# Side-chain swaps in a minibinder against a histidine kinase protein

The target is a signal transduction histidine kinase dimerisation/phosphoacceptor domain-containing protein from a Verrucomicrobiota bacterium.

Target sequence: MMEELKASGSPVWRFVLERAVHEFNNRVGGILSVSEAHLSRRIDNRELRESLHLIRDGAQAASEFVVTIAELLTAEEGEPEMTRLSDLRGNLLPKLRLFLPSRIQISAPPCSGDAVIRVNANQLLFNLLTLLEHELSEEPPPSFLFELVLKVEGPIGWLIYHSTGGNAGAAQAGFCETVFSRMRPSLSGLDIQEKPSELEVAMGFPVVKDRVGSKARKTQDC

Starting minibinder: SSLAEIAFLLYQALKLLLEIVESSGEEREKAIRRLEEVIRKLKESGNPQAIKDAELLRKILDYFKQ

Predicted complex (target, then binder):
Amino acid sequence: MMEELKASGSPVWRFVLERAVHEFNNRVGGILSVSEAHLSRRIDNRELRESLHLIRDGAQAASEFVVTIAELLTAEEGEPEMTRLSDLRGNLLPKLRLFLPSRIQISAPPCSGDAVIRVNANQLLFNLLTLLEHELSEEPPPSFLFELVLKVEGPIGWLIYHSTGGNAGAAQAGFCETVFSRMRPSLSGLDIQEKPSELEVAMGFPVVKDRVGSKARKTQDC
Amino acid sequence: SSLAEIAFLLYQALKLLLEIVESSGEEREKAIRRLEEVIRKLKESGNPQAIKDAELLRKILDYFKQ
Repeated sequence: MMEELKASGSPVWRFVLERAVHEFNNRVGGILSVSEAHLSRRIDNRELRESLHLIRDGAQAASEFVVTIAELLTAEEGEPEMTRLSDLRGNLLPKLRLFLPSRIQISAPPCSGDAVIRVNANQLLFNLLTLLEHELSEEPPPSFLFELVLKVEGPIGWLIYHSTGGNAGAAQAGFCETVFSRMRPSLSGLDIQEKPSELEVAMGFPVVKDRVGSKARKTQDC
Repeated sequence: SSLAEIAFLLYQALKLLLEIVESSGEEREKAIRRLEEVIRKLKESGNPQAIKDAELLRKILDYFKQ
């Protein structure tokens, strides 16, 4: 009964739900403030419209948390799907933003080229959140930064996570391999480089051949 | 149900999910019952998006109840 939740409720689920609650706390405060202003004084049409937008944005954000949590719950049940790197980047970044504190900047340059790979995108998101939970656990340094680079090099589409100032420093041998173990069958390579103040995880996905296999015209952005 | 009520219900649902993950025994069972009530209210709201969210929350709750 509760034993399954304890086994599956490991740090990443607490991290995801705590972030959802914390992000929404500020939105609830805004909604309450708007409600109190409306009841205690007259507001003009501009203030009313702004208040309605705030309420709508809060409800939409809460719905996005629910949707994304449901997707993460079923991540391991999915199969890798043909996915363009540009679409992967465009879907991944908003979901990462959803669960990260606002002080954490997400650097993710446009793709340098585009290709189709096979990836379980929900599993990838879950693995990245697991890694980020570890790097941000306890007392993360105020200088934590991370970057996601998606690029094509010949027959390989790369997704590269790079961070500085995180908690996943020198002593965590095997952790990143474990985090990405379910993704391993989809990868042609997994390269992990750990330094005292840096972590790099490079995931190489074989490019799926298609009718646009001619990459001489690399004009697409991600 | 107003859009503000729906937003508050969704917030309560997220808080209750966190309580379910973090608690055990009687406190967990109480949080589960409260979340079921929130799900029912969302379904009764008449708002199409809130109804879809309630259905997703039911799936999430069933996962954590096991």

All structures, and every gain or loss of binding, are computed rather than measured.

## Round 1: F64→L

Binder F64, on helix 3, only grazes target L73. Under the F64→L variant, interaction with the target is predicted to be disfavoured. No reliable bound structure emerges, and so faint a contact does not explain the loss. The starting design remains the reference, the best design so far, on which each swap is made.

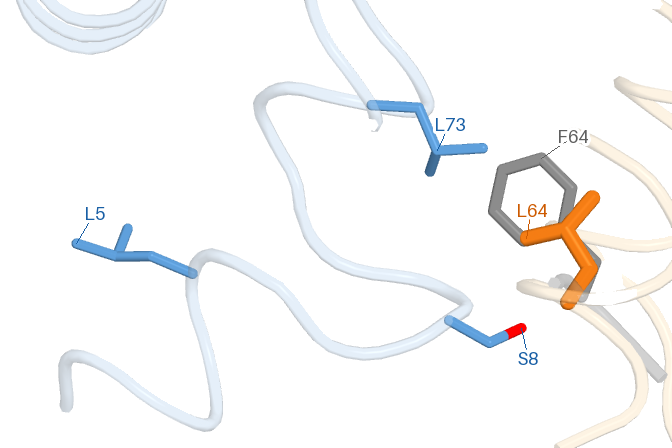
F64→L, with the old side chain in gray, the new one in orange, and target L5, S8 and L73 in blue. The close-ups each come from a single predicted structure, whose polar contacts are dashed; the text goes by what most predictions agree on, which may be fewer bonds.

## Round 2: L3→E

Binder L3, early in helix 1, rests against target I55, R56 and A59. The predicted consequence of L3→E is that binding improves, and E3 joins the reference. The glutamate only brushes target I55 and R56, so the gain probably comes from placing a negative charge near the positive arginine.

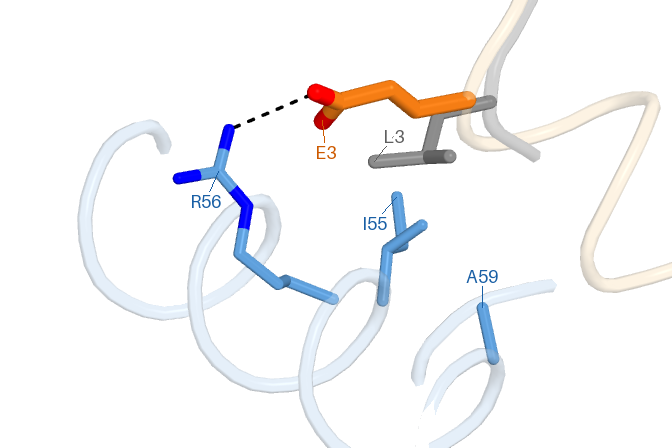
L3→E beside target I55, R56 and A59.

## Round 3: V21→E

Binder V21, toward the other end of helix 1, touches target L17. With V21→E, predicted affinity is greatly diminished versus the reference, and valine stays. The variant cannot be placed on the target with confidence. A carboxylate plausibly loses water next to the nonpolar leucine without getting enough in return.

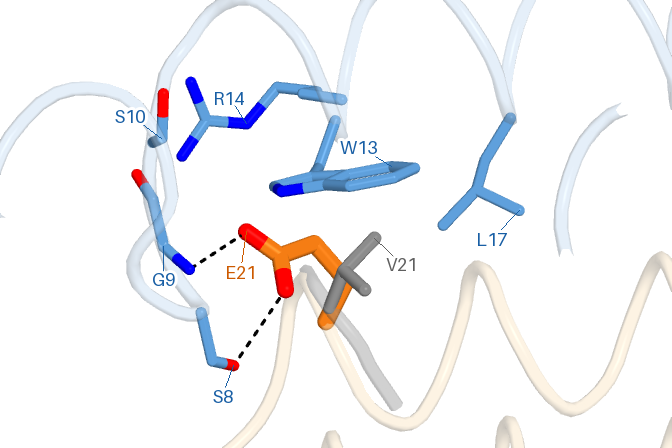
V21→E near target W13, R14 and L17.

## Round 4: I60→E

Binder I60, on helix 3, nestles among target I69, A70 and L73. Under I60→E, interaction is expected to be strongly disfavoured, so the swap is dropped. The modelled arrangement is uncertain, but the likely cost is burying a charge among three side chains that cannot hydrogen-bond to it.

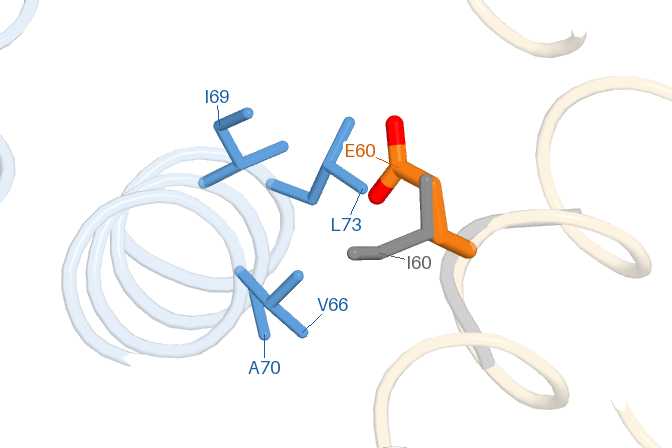
I60→E, laid onto the earlier design's pose, with target V66, I69, A70 and L73.

## Round 5: L10→F

Binder L10, midway along helix 1, sits against target A62. As a result of L10→F, computed binding worsens sharply, and leucine is kept. No dependable complex is obtained. Facing an alanine probably brings this position close to the target's backbone, leaving little room for a rigid ring.

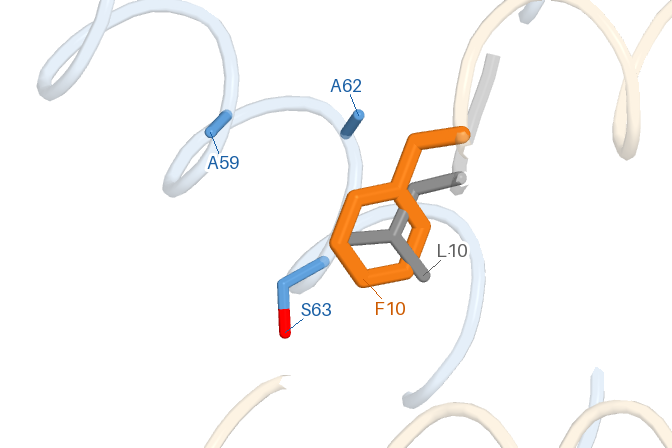
L10→F opposite target A59, A62 and S63.

## Round 6: L14→F

Binder L14, one turn further along, contacts target A20, A62 and F65. With L14→F, predicted affinity is improved over the reference, and F14 is carried forward.

The ring keeps those partners and adds target F24 and V66. It seems to fill a hydrophobic hollow between two target helices, with aromatic neighbours to lean on. Elsewhere, binder Y63 reaches target W13, binder V21 leaves target L17, and binder Q49 trades its hydrogen bond to target S63 for simple contact.

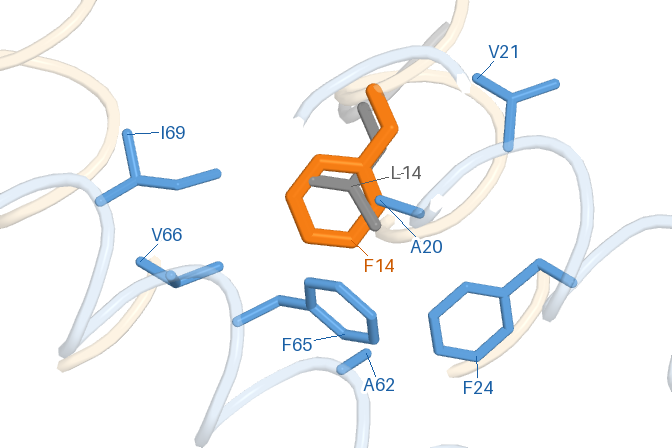
L14→F among target A20, F24, A62, F65 and V66.

## Round 7: Y63→F

Binder Y63, late in helix 3, lies against target S8, W13 and L73. Under Y63→F, interaction is predicted to be favoured, making this variant the reference. The ring touches the same residues, while binder F64 picks up target L17. The swap removes only a hydroxyl, which may have been costly to shield from water in these largely nonpolar surroundings.

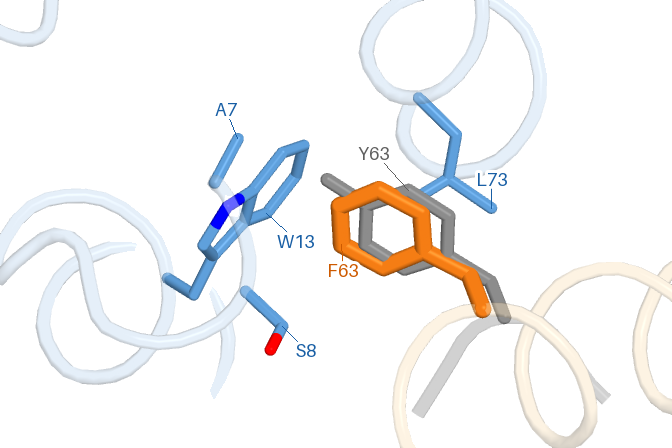
Y63→F with target A7, S8, W13 and L73.

## Round 8: A7→L

Binder A7, on helix 1, reaches only target A59. The consequence of A7→L is that modelled binding improves, and the reference takes on L7. Leucine holds target A59 and extends to target F24 and G58, probably filling space that the methyl group leaves empty. Binder V21 also meets target R14, while binder F64 lets go of target L17.

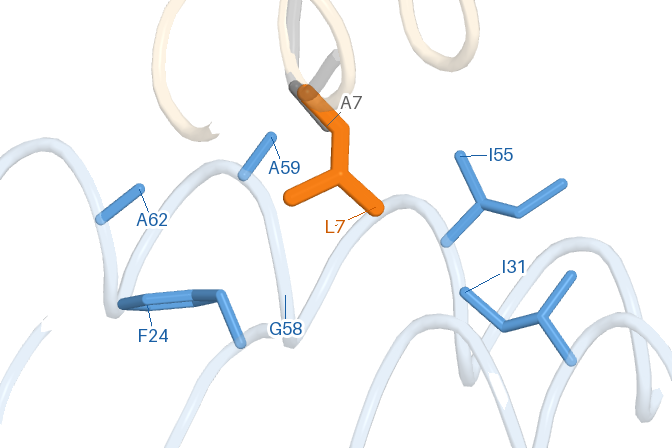
A7→L among target F24, I55, G58 and A59.

## Round 9: D53→T

Binder D53, on helix 3, touches target S63 and hydrogen-bonds to it. D53→T leaves predicted affinity far below that of the reference and is discarded. The variant has no trustworthy placement. Threonine can also form hydrogen bonds, but its shorter reach and lack of charge may make it a poor partner for this serine.

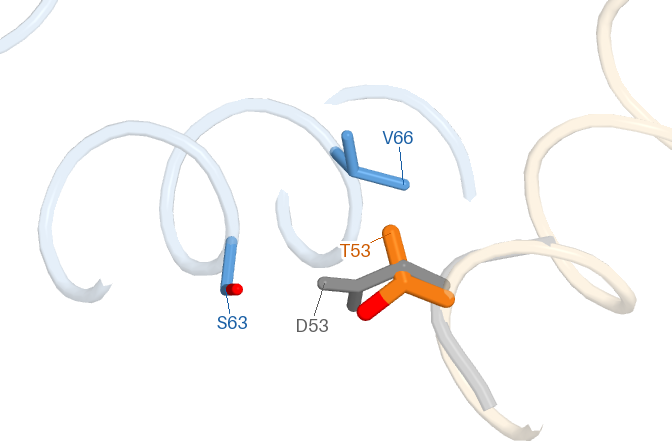
D53→T beside target S63 and V66.

## Round 10: L18→I

Binder L18, on helix 1, lies across target R14, L17 and E18. Under L18→I, interaction is computed to be heavily disfavoured, so leucine remains.

Isoleucine keeps target L17 and E18 but exchanges target R14 for target V21. Other contacts shift too: binder F14 moves from target A62 to I69, binder V21 loses target R14, and binder F63 loses target A7. Branching next to the backbone may nudge the whole binder out of its seat.

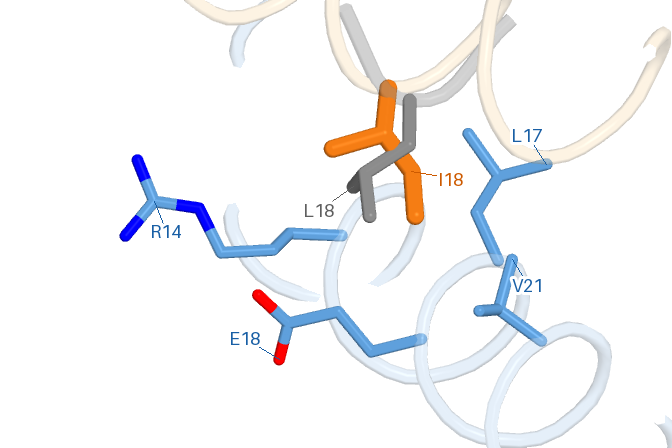
L18→I with target R14, L17, E18 and V21.

## Round 11: L10→V

Binder L10 still rests on target A62. Following L10→V, predicted binding worsens greatly, and the reference stands. Valine also touches target A62, but binder F14 no longer does, and a regained hydrogen bond from binder Q49 to target S63 does not compensate. Since a larger and a smaller residue both fare badly, the site seems to need leucine's length and flexibility.

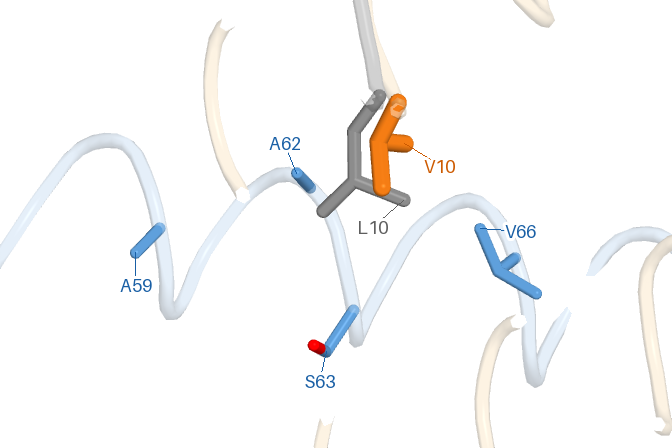
L10→V facing target A59, A62, S63 and V66.

## Round 12: E3→R

In the current reference, binder E3 lies against target R56 and forms a salt bridge with it. With E3→R, expected affinity is much diminished, so glutamate stays. Arginine makes only glancing contact with target I55 and R56, and an attractive charge pair becomes a repulsive one. Glutamate outperforms both leucine and arginine, which suggests that charge is what counts here.

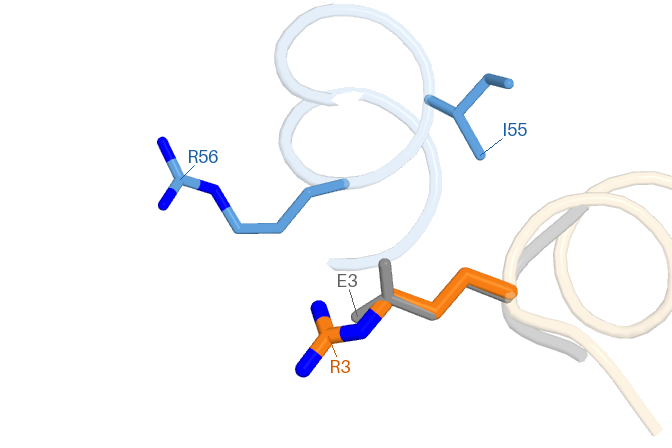
E3→R next to target I55 and R56.

## Round 13: F14→I

Binder F14 is surrounded by target A20, F24, A62, F65 and V66. Under F14→I, interaction is predicted to be strongly disfavoured, and the ring is retained. Isoleucine reaches only target F24, and losses elsewhere include the salt bridge from binder E3 to target R56. Neither leucine nor isoleucine appears to span this hollow as phenylalanine does.

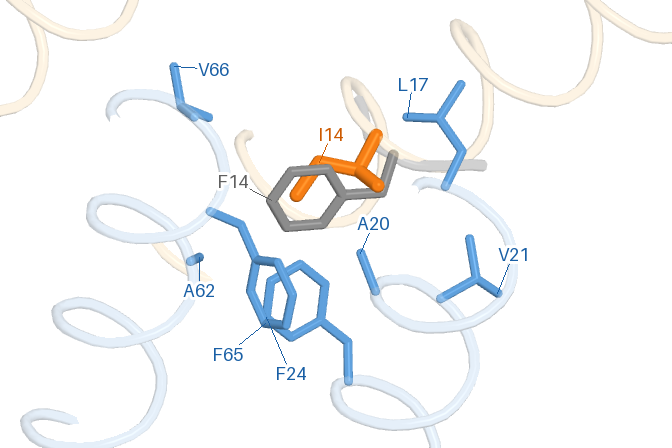
F14→I among target A20, F24, A62, F65 and V66.

## Round 14: L17→E

Binder L17, on helix 1, meets the target's own L17. The effect of L17→E is that modelled binding becomes far worse, and the swap is set aside. Glutamate still touches that leucine, while binder L7 slides from target A59 to I55. The contact survives, but it presumably now presses a charge against a greasy surface.

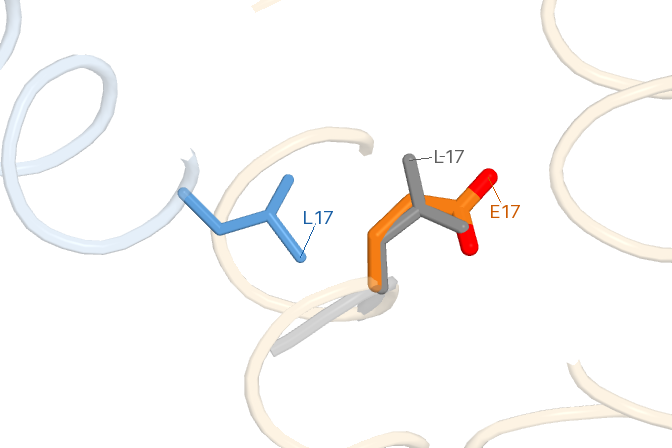
Binder L17→E opposite target L17.

## Round 15: K15→E

Binder K15, on helix 1, leans on target V21. With K15→E, computed affinity falls far short of the reference, which keeps lysine. Glutamate still touches target V21, and only binder V21's contact with target R14 is lost, so the contacts explain little. One possibility is repulsion from target E18, a helical turn from that target valine.

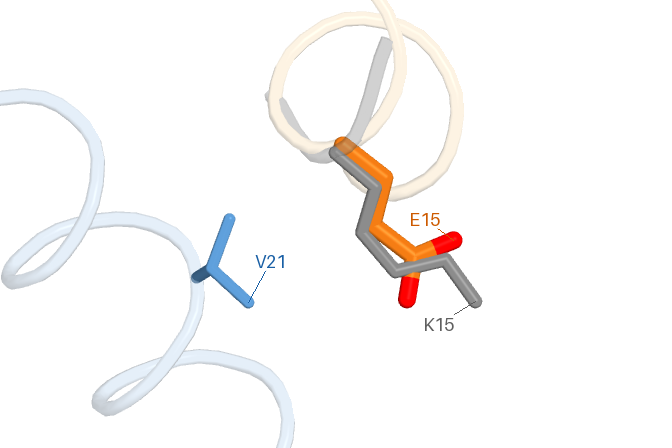
K15→E beside target V21.

## Round 16: L7→I

Binder L7 fits against target F24, G58 and A59. Under L7→I, interaction is expected to be greatly disfavoured, and leucine stays. Isoleucine keeps target G58 and A59 but turns from target F24 toward I31 and I55. Binder E3 loses its salt bridge and binder A4 loses target I55, suggesting that the different branching displaces the start of helix 1.

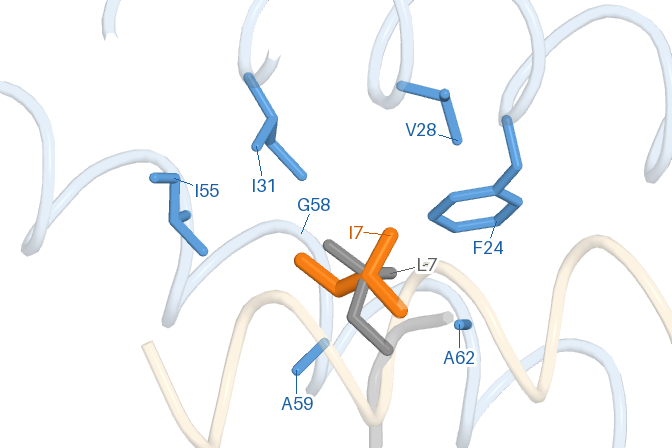
L7→I among target F24, I31, I55, G58 and A59.

## Round 17: L18→F

Binder L18 again starts out against target R14, L17 and E18. As a consequence of L18→F, predicted binding worsens steeply, leaving the reference unchanged. The ring touches target L17 and E18, but binder positions 18, 21 and 22 all lose their packing against target R14. Extra bulk may lift this end of the helix; as with isoleucine, hydrophobicity alone seems insufficient.

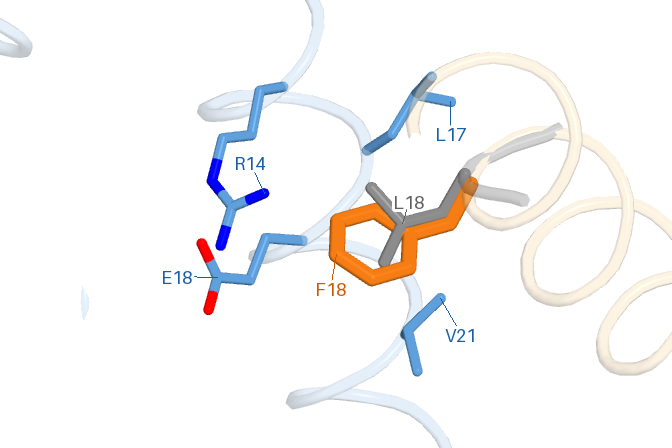
L18→F with target R14, L17, E18 and V21.

## The resulting design

The best design carries L3→E/A7→L/L14→F/Y63→F. It is predicted to bind far better than the start, with a confidently modelled interface.

Final sequence: SSEAEILFLLYQAFKLLLEIVESSGEEREKAIRRLEEVIRKLKESGNPQAIKDAELLRKILDFFKQ

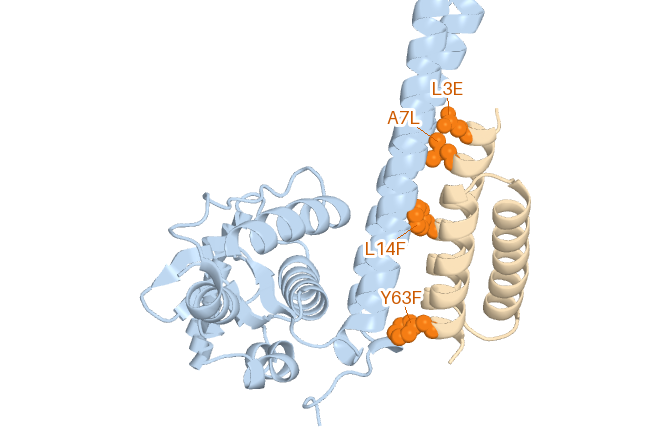
The final complex, with the target in pale blue, the binder in pale orange and the side chains that differ from the start as orange spheres.

## What this target wants from a binder

The predictions favour a closely fitted hydrophobic stripe on binder helix 1: phenylalanine at 14, by target F24 and F65, and leucines at 7, 10, 17 and 18. On helix 3, they favour binder I60 against target I69, A70 and L73, with phenylalanines at 63 and 64 near target W13.

Around this core, they prefer binder E3 by target R56, binder D53 bonded to target S63, and lysine over glutamate at binder position 15. Binder Y11 hydrogen-bonds to target N25, binder E22 pairs with target R14, and binder L56 and L57 cover target V66, though no swap tests these.

The predictions argue against glutamate at binder positions 17, 21 and 60, arginine at 3, and rings at 10 and 18. They also disfavour the β-branched replacements tried at 7, 10, 14, 18 and 53, so a side chain's shape appears to matter even when its size and hydrophobicity are preserved.